Client: The target is a YbjN domain-containing protein, with this sequence: MDAVVTIDLDQLKSWLDELQIAFYECDSCQALHLPHLQYINGIFDAKIDVLDDVLVFTAIAELKPSAIVPVMANLSQINASSLFIKTFLEISDENLPKLVLSQSLPIAVGLSFNQFELFLHKAEEQSAEVISEIFNNDFLYGERQENEEDEDLDITSSSTDSSYTVH

The starting minibinder is: NFDFEELAEERGFDDSERRRLKYRLRRLERKAEHVQSYIRRKEASGDGGPSDEQIEELRQFRAQLERKIEELQEVLQ

A model of the two together, with the target as the first chain:
Amino acid sequence: MDAVVTIDLDQLKSWLDELQIAFYECDSCQALHLPHLQYINGIFDAKIDVLDDVLVFTAIAELKPSAIVPVMANLSQINASSLFIKTFLEISDENLPKLVLSQSLPIAVGLSFNQFELFLHKAEEQSAEVISEIFNNDFLYGERQENEEDEDLDITSSSTDSSYTVH
Amino acid sequence: NFDFEELAEERGFDDSERRRLKYRLRRLERKAEHVQSYIRRKEASGDGGPSDEQIEELRQFRAQLERKIEELQEVLQ
Repeated sequence: MDAVVTIDLDQLKSWLDELQIAFYECDSCQALHLPHLQYINGIFDAKIDVLDDVLVFTAIAELKPSAIVPVMANLSQINASSLFIKTFLEISDENLPKLVLSQSLPIAVGLSFNQFELFLHKAEEQSAEVISEIFNNDFLYGERQENEEDEDLDITSSSTDSSYTVH
Repeated sequence: NFDFEELAEERGFDDSERRRLKYRLRRLERKAEHVQSYIRRKEASGDGGPSDEQIEELRQFRAQLERKIEELQEVLQ
């Protein structure tokens, strides 16, 4: 029988281990980052969190700057076609534009292992579907209509910047 | 289409593009550090630590990050 239990980060780590899903943590955050989703073209980060009795899945995809307007114009359609994932833009001067895909589930009454597995499966499946749709419209960094077989590149001189923590 | 390898091959980078790529490099470096730190902690765990398969998956992921870091460093030099 699949028992409903109170959820904290340690329980999530235990369930990820049981599912044989690798994860890592950052020094300053308590999110569990998921490498297997970060292999998807255009996805820079994918993670799960527990925030005040809410289980949150987040995937972050990088867009071409030229994609901001067409993606913004289509966000309503993207969100209308996606039952579990909400999708929005995060724009900064210093970074590539980010497409943020998020799925949340209230867990104040607890969660079972099978519900957690389903939550992850749906988050992964629907984020991949949204990313595929964006890719098919030529909006993602690194996309091409042809097979891509790039060689090493010759570039101009480098420079040095200060860094700020971003998560 | 934004493809930093293709763009660099054709015409080099302007200051804004270079700044964005350097920021991405720092983000990749931080990610690689987090993965390495996590591997060390999990390998030090006793009973209940990760499987050899999970550790190997994290090592492969870190190797991929290091390759991306090297590619970006070459583009930026």

Consultant: Every structure and outcome here is computed, and none has been checked by experiment.

Client: Q77I replaces the binder's terminal Gln77, which has no steady target contact. Is this variant predicted to retain less affinity than the parent sequence?

Consultant: No, it retains about the same. The pose shifts, but Ile77 finds no lasting partner either, so the parent stays.

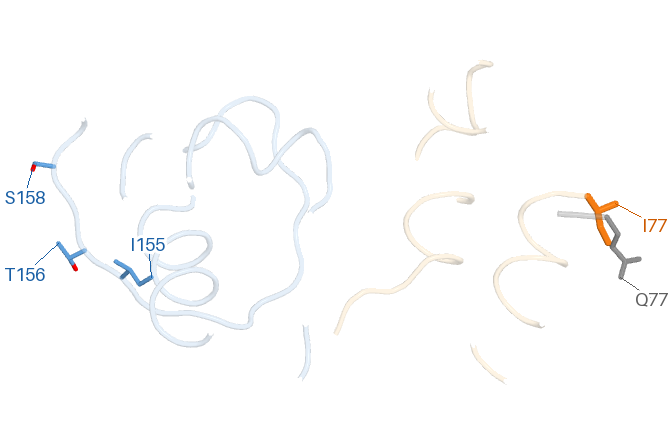
Q77I near target Ile155, Thr156 and Ser158, with the old side chain in gray, the new one in orange and target residues in blue. Throughout, dashed lines are the polar contacts of just the one model drawn; the text goes by what most predictions agree on, which may be fewer bonds.

Client: Binder Asn1 only grazes target Glu143. Suppose N1S were present. Would the binder be expected to become poorer?

Consultant: No, about as good as before. Ser1 makes no steady contact. In a shifted pose, binder Arg20 hydrogen-bonds to the backbone of target Asn95, but the parent stays.

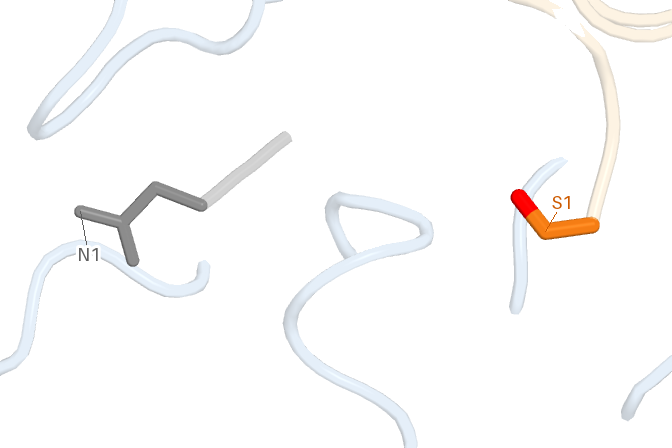
N1S, with the old binder laid onto the new pose and no target residue close enough to draw.

Client: In the binder's first helix, Arg27 rests on target Phe44, near the like-charged target Lys98. Does R27K improve predicted binding?

Consultant: No, it is on a par. Lys27 keeps both neighbors and adds a salt bridge to target Glu62 as the pose shifts. Either long, positive side chain seems to serve, and Arg27 stays.

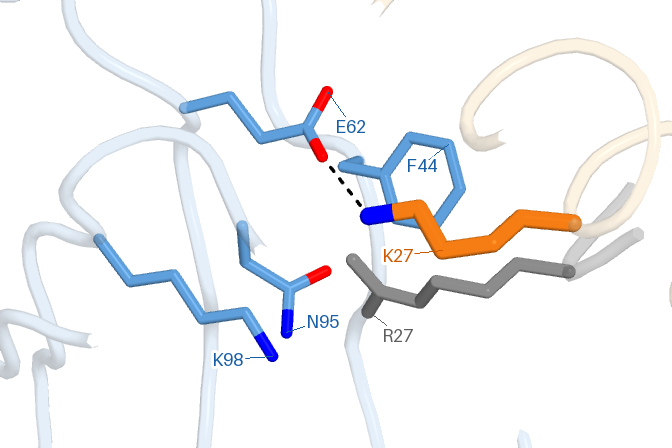
R27K with target Phe44, Glu62, Asn95 and Lys98.

Client: Gln54, in the binder's second helix, hydrogen-bonds to target Asp17. Does Q54R retain less predicted affinity?

Consultant: No, it holds more, and becomes the parent sequence. The pose shifts, and Arg54 lies against target Gln20 and Ala22. Its long chain may cover this loop better, and its charge may suit an acidic target, though it forms no salt bridge.

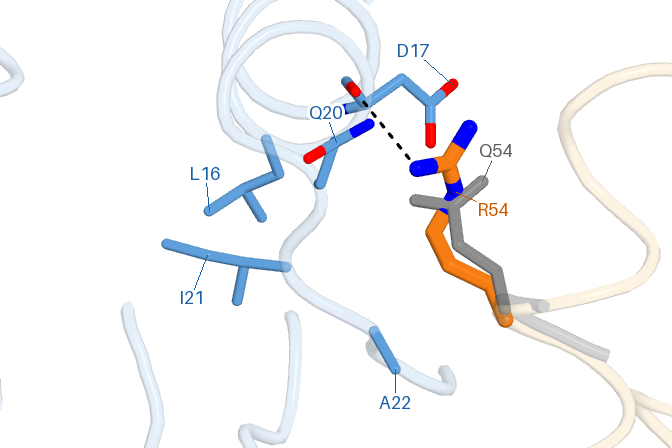
Q54R with target Leu16, Asp17, Gln20, Ile21 and Ala22.

Client: Arg20, in the binder's first helix, now touches target Asn95 and hydrogen-bonds to its backbone. With R20E, would we expect a poorer binder?

Consultant: No, a better one, so R20E is carried forward. In a shifted pose, Glu20 sits against target Pro65 and Leu96 and hydrogen-bonds to target Tyr141. The gain could come from these contacts or simply from removing an arginine that fits this spot poorly.

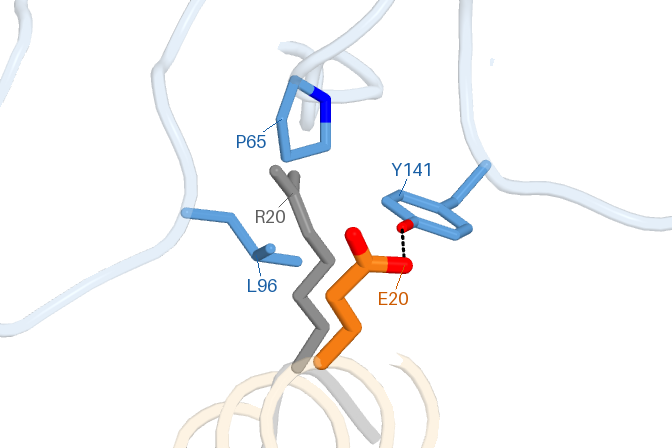
R20E with target Pro65, Leu96 and Tyr141, the old binder laid onto the new pose.

Client: Binder Tyr38, in the first helix, covers target Phe23, Tyr24 and Glu25. Compared with the parent sequence, does Y38H improve modelled binding?

Consultant: No, it is comparable. His38 covers the same stretch and hydrogen-bonds to the backbone of target Phe23 and Glu25. Those bonds may offset its smaller ring. Tyr38 stays.

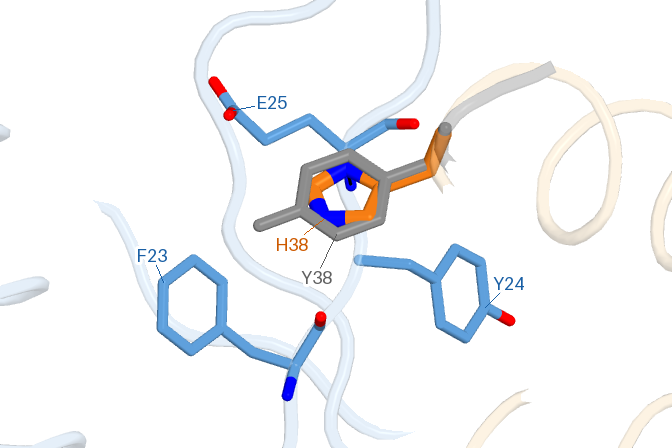
Y38H with target Phe23, Tyr24 and Glu25.

Client: R54Y replaces the binder arginine lying on target Gln20 and Ala22. Is less affinity predicted?

Consultant: Yes, it retains less, so Arg54 stays. Tyr54 keeps those neighbors and also touches target Asp17, hydrogen-bonding to its backbone. The contacts don't explain the drop. Since arginine outranks both neutral residues here, positive charge may be what counts.

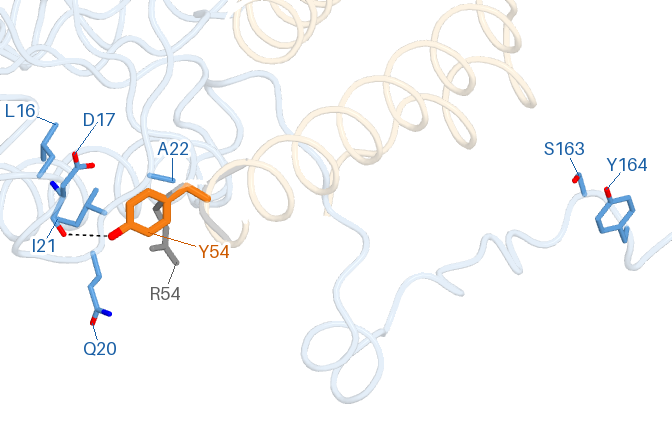
R54Y with target Leu16, Asp17, Gln20, Ile21, Ala22, Ser163 and Tyr164.

Client: Leu58, in the binder's second helix, leans on target Tyr24. Suppose it carried L58Q. Would the model make it a poorer binder?

Consultant: Yes, a far poorer one, and Leu58 stays. The variant has no reliable placement on the target, so there are no new contacts to describe. A polar amide probably suits this hydrophobic spot badly, and it might also disturb packing between the binder's helices.

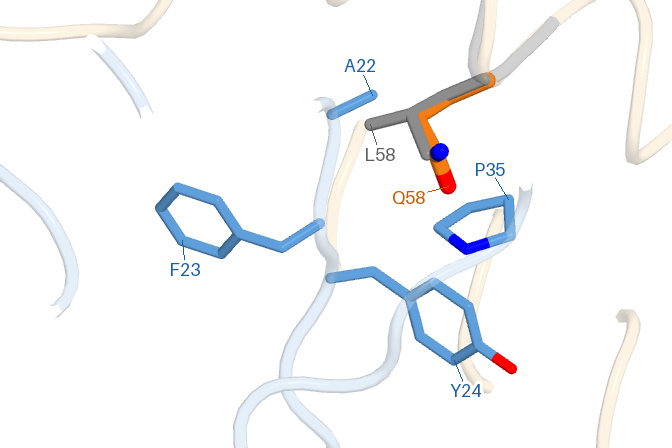
L58Q laid onto the parent's pose, with target Ala22, Phe23, Tyr24 and Pro35.

Client: Further along that helix, binder Gln64 touches target Tyr39. Does Q64Y improve predicted binding?

Consultant: Yes, it improves, and this is the new parent sequence. Tyr64 meets the same target Tyr39, and an aromatic ring plausibly gives it a broader surface to rest on. The pose also shifts, bringing binder Asp3 against target Arg144 and taking binder His34 off target Tyr24.

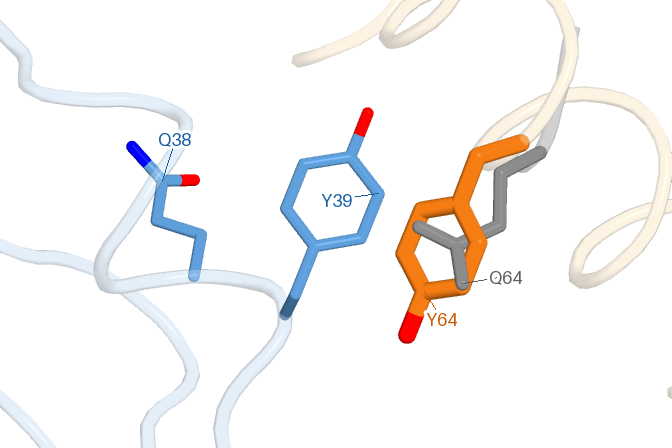
Q64Y with target Gln38 and Tyr39.

Client: D3S/Y38V changes binder Asp3, against target Arg144, and binder Tyr38, over target Phe23 through Glu25. Does it retain less computed affinity?

Consultant: Yes, less, so neither mutation is kept. Ser3 has no steady contact, and Val38 reaches only target Tyr24. In the shifted pose, binder Arg41 loses its salt bridge to target Asp27, and binder Leu58 leaves target Ala22. Valine may be too short to cover the loop as tyrosine and histidine do, but the two mutations cannot be separated.

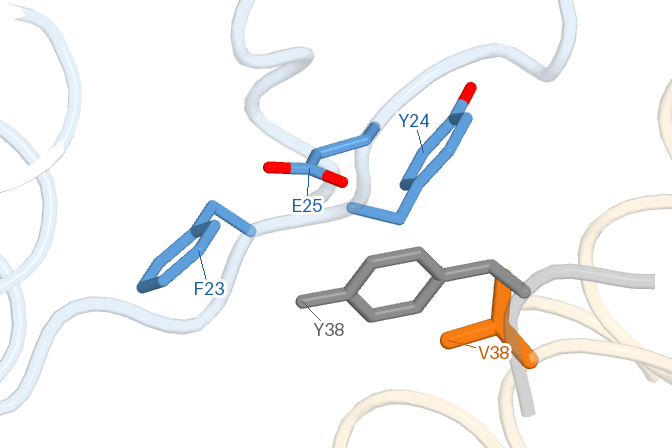
Y38V with target Phe23, Tyr24 and Glu25.

Client: Binder Arg24 forms a salt bridge with target Glu62 and touches target Tyr141. Binder Phe61 nestles among target Tyr24, Pro35, Gln38 and Tyr39. Would R24E/F61L be expected to make a poorer binder?

Consultant: Yes, a much poorer one, with no trustworthy docking arrangement. Glu24 would face the like charge of target Glu62, and Leu61 would fill less of an aromatic site. Either or both could be responsible, and the parent stays.

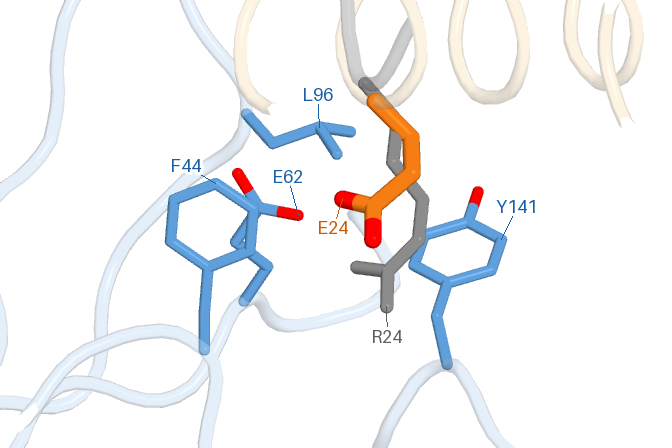
R24E laid onto the parent's pose, with target Phe44, Glu62, Leu96 and Tyr141.

Client: Glu5, at the start of the binder's first helix, has no lasting target contact. Does E5R improve predicted binding?

Consultant: No, it is level with the parent, which stays. Arg5 has no steady partner either, which probably explains why reversing the charge matters so little.

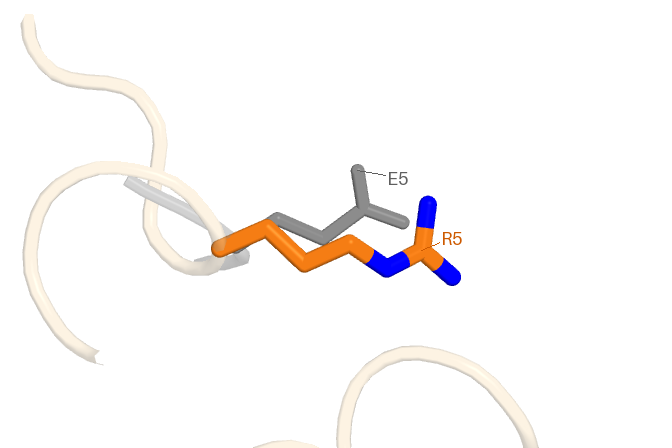
E5R, with no target residue close enough to draw.

Client: Binder Asn1 now brushes target Asn41, and binder Glu6 brushes target Arg144. Is N1S/E6D predicted to retain less affinity?

Consultant: No, about the same, and neither mutation is kept. The pose shifts, Ser1 just grazes target Arg144, and Asp6 has no steady contact. These fringe positions appear to contribute little.

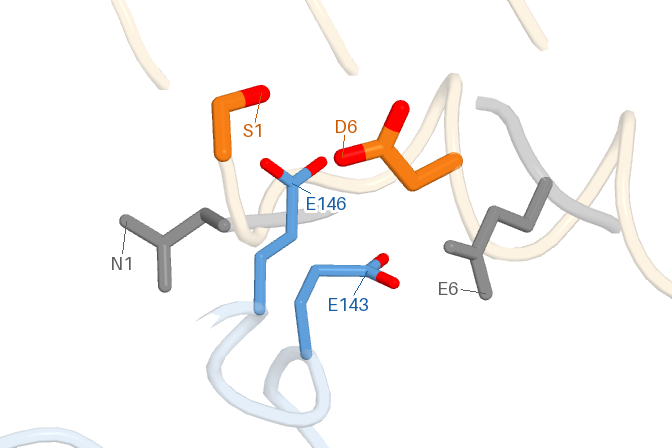
N1S/E6D with target Glu143 and Glu146, the old binder laid onto the new pose.

Client: Lys31, in the binder's first helix, lies on target Phe44 and hydrogen-bonds to its backbone and to target Gln38. With K31H, would we expect a poorer binder?

Consultant: Yes, a poorer one, so Lys31 stays. His31 preserves those interactions and also touches target Asp45, so its own contacts don't explain the decline. The pose shifts, however, and binder Leu28 comes off target Phe44. The stiffer, mostly neutral ring may seat the helix less well than flexible, charged lysine.

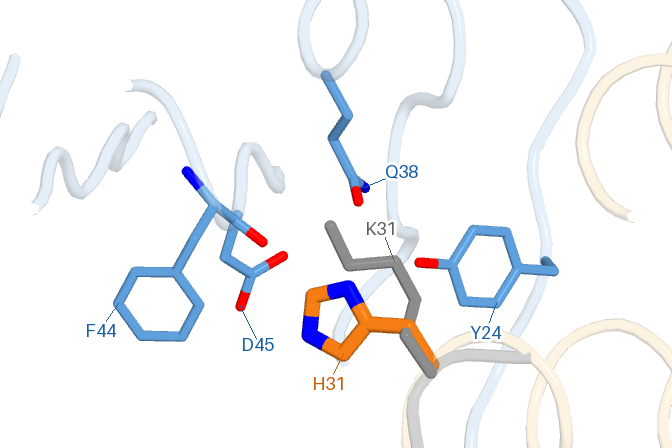
K31H with target Tyr24, Gln38, Phe44 and Asp45, the old binder laid onto the new pose.

Client: Binder Glu20 touches target Pro65 and Leu96 and hydrogen-bonds to target Tyr141. Binder Lys68, in the second helix, has no steady contact. Does E20S/K68Q improve predicted binding?

Consultant: Yes, it improves, and both mutations are carried forward. Ser20 only skims those target residues, while Gln68 meets target Glu143. In the shifted pose, binder Leu21 settles on target Tyr141, and binder Tyr64 hydrogen-bonds to target Glu143. A smaller residue at 20 may allow this seating, though neither mutation can be credited alone. Glu20's own contacts appear dispensable.

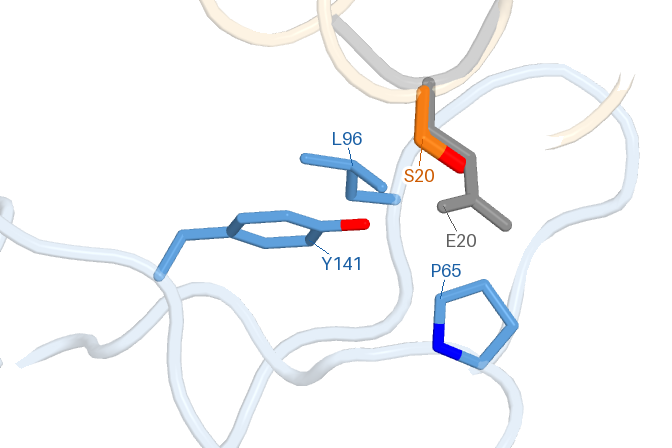
E20S with target Pro65, Leu96 and Tyr141.

Client: Binder Glu17 hydrogen-bonds to target Tyr141. Binder Tyr64 touches target Tyr39 and Glu143, hydrogen-bonding to the latter. Does E17W/Y64L retain less predicted affinity?

Consultant: Yes, it retains less, and the parent stays. Trp17 finds no steady partner, Leu64 keeps only target Tyr39, and binder Leu21 leaves target Tyr141. Loosening the hold on the target's Tyr141 and Glu143 loop is a likely cause, but each mutation's share is unknown.

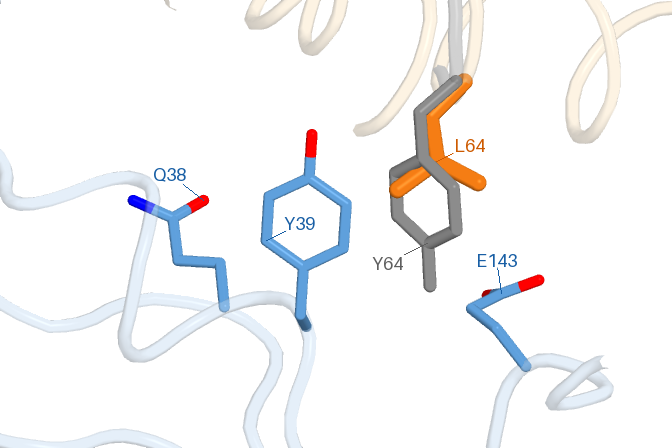
Y64L with target Gln38, Tyr39 and Glu143.

Client: Which design comes out best overall?

Consultant: The one carrying R20S/Q54R/Q64Y/K68Q relative to the start. It is predicted to bind far better than the starting design, with a confidently modelled interface. Its sequence is: NFDFEELAEERGFDDSERRSLKYRLRRLERKAEHVQSYIRRKEASGDGGPSDERIEELRQFRAYLERQIEELQEVLQ

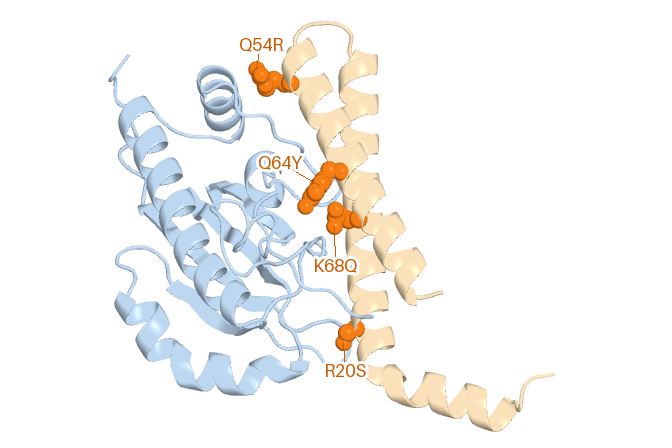
The whole final complex, with the target in pale blue, the binder in pale orange and side chains that differ from the start as orange spheres.

Client: What does this target want from a binder?

Consultant: The predictions favor hydrophobic and aromatic residues along the binder's second helix: Leu58 on target Ala22 and Tyr24, Phe61 among target Tyr24, Pro35, Gln38 and Tyr39, and Tyr64 spanning target Tyr39 and Glu143. At binder position 54, they prefer arginine to glutamine or tyrosine.

On the first helix, they favor long, positive side chains around target Phe44 and Glu62: Arg24, arginine or lysine at 27, and Lys31. Binder position 38 suits a ring, tyrosine or histidine, over target Phe23 through Glu25. The best design also holds target Tyr141 with binder Glu17 and Leu21, and pairs a small Ser20 with Gln68.

The predictions argue against glutamine at binder position 58, histidine at 31 and arginine at 20. They also disfavor R24E/F61L, D3S/Y38V and E17W/Y64L, though only as pairs, so the case for Glu17, Arg24 and Phe61 rests partly on their contacts. Mutations at the binder's ends make little difference, and an extra hydrogen bond or salt bridge does not by itself mean better predicted binding.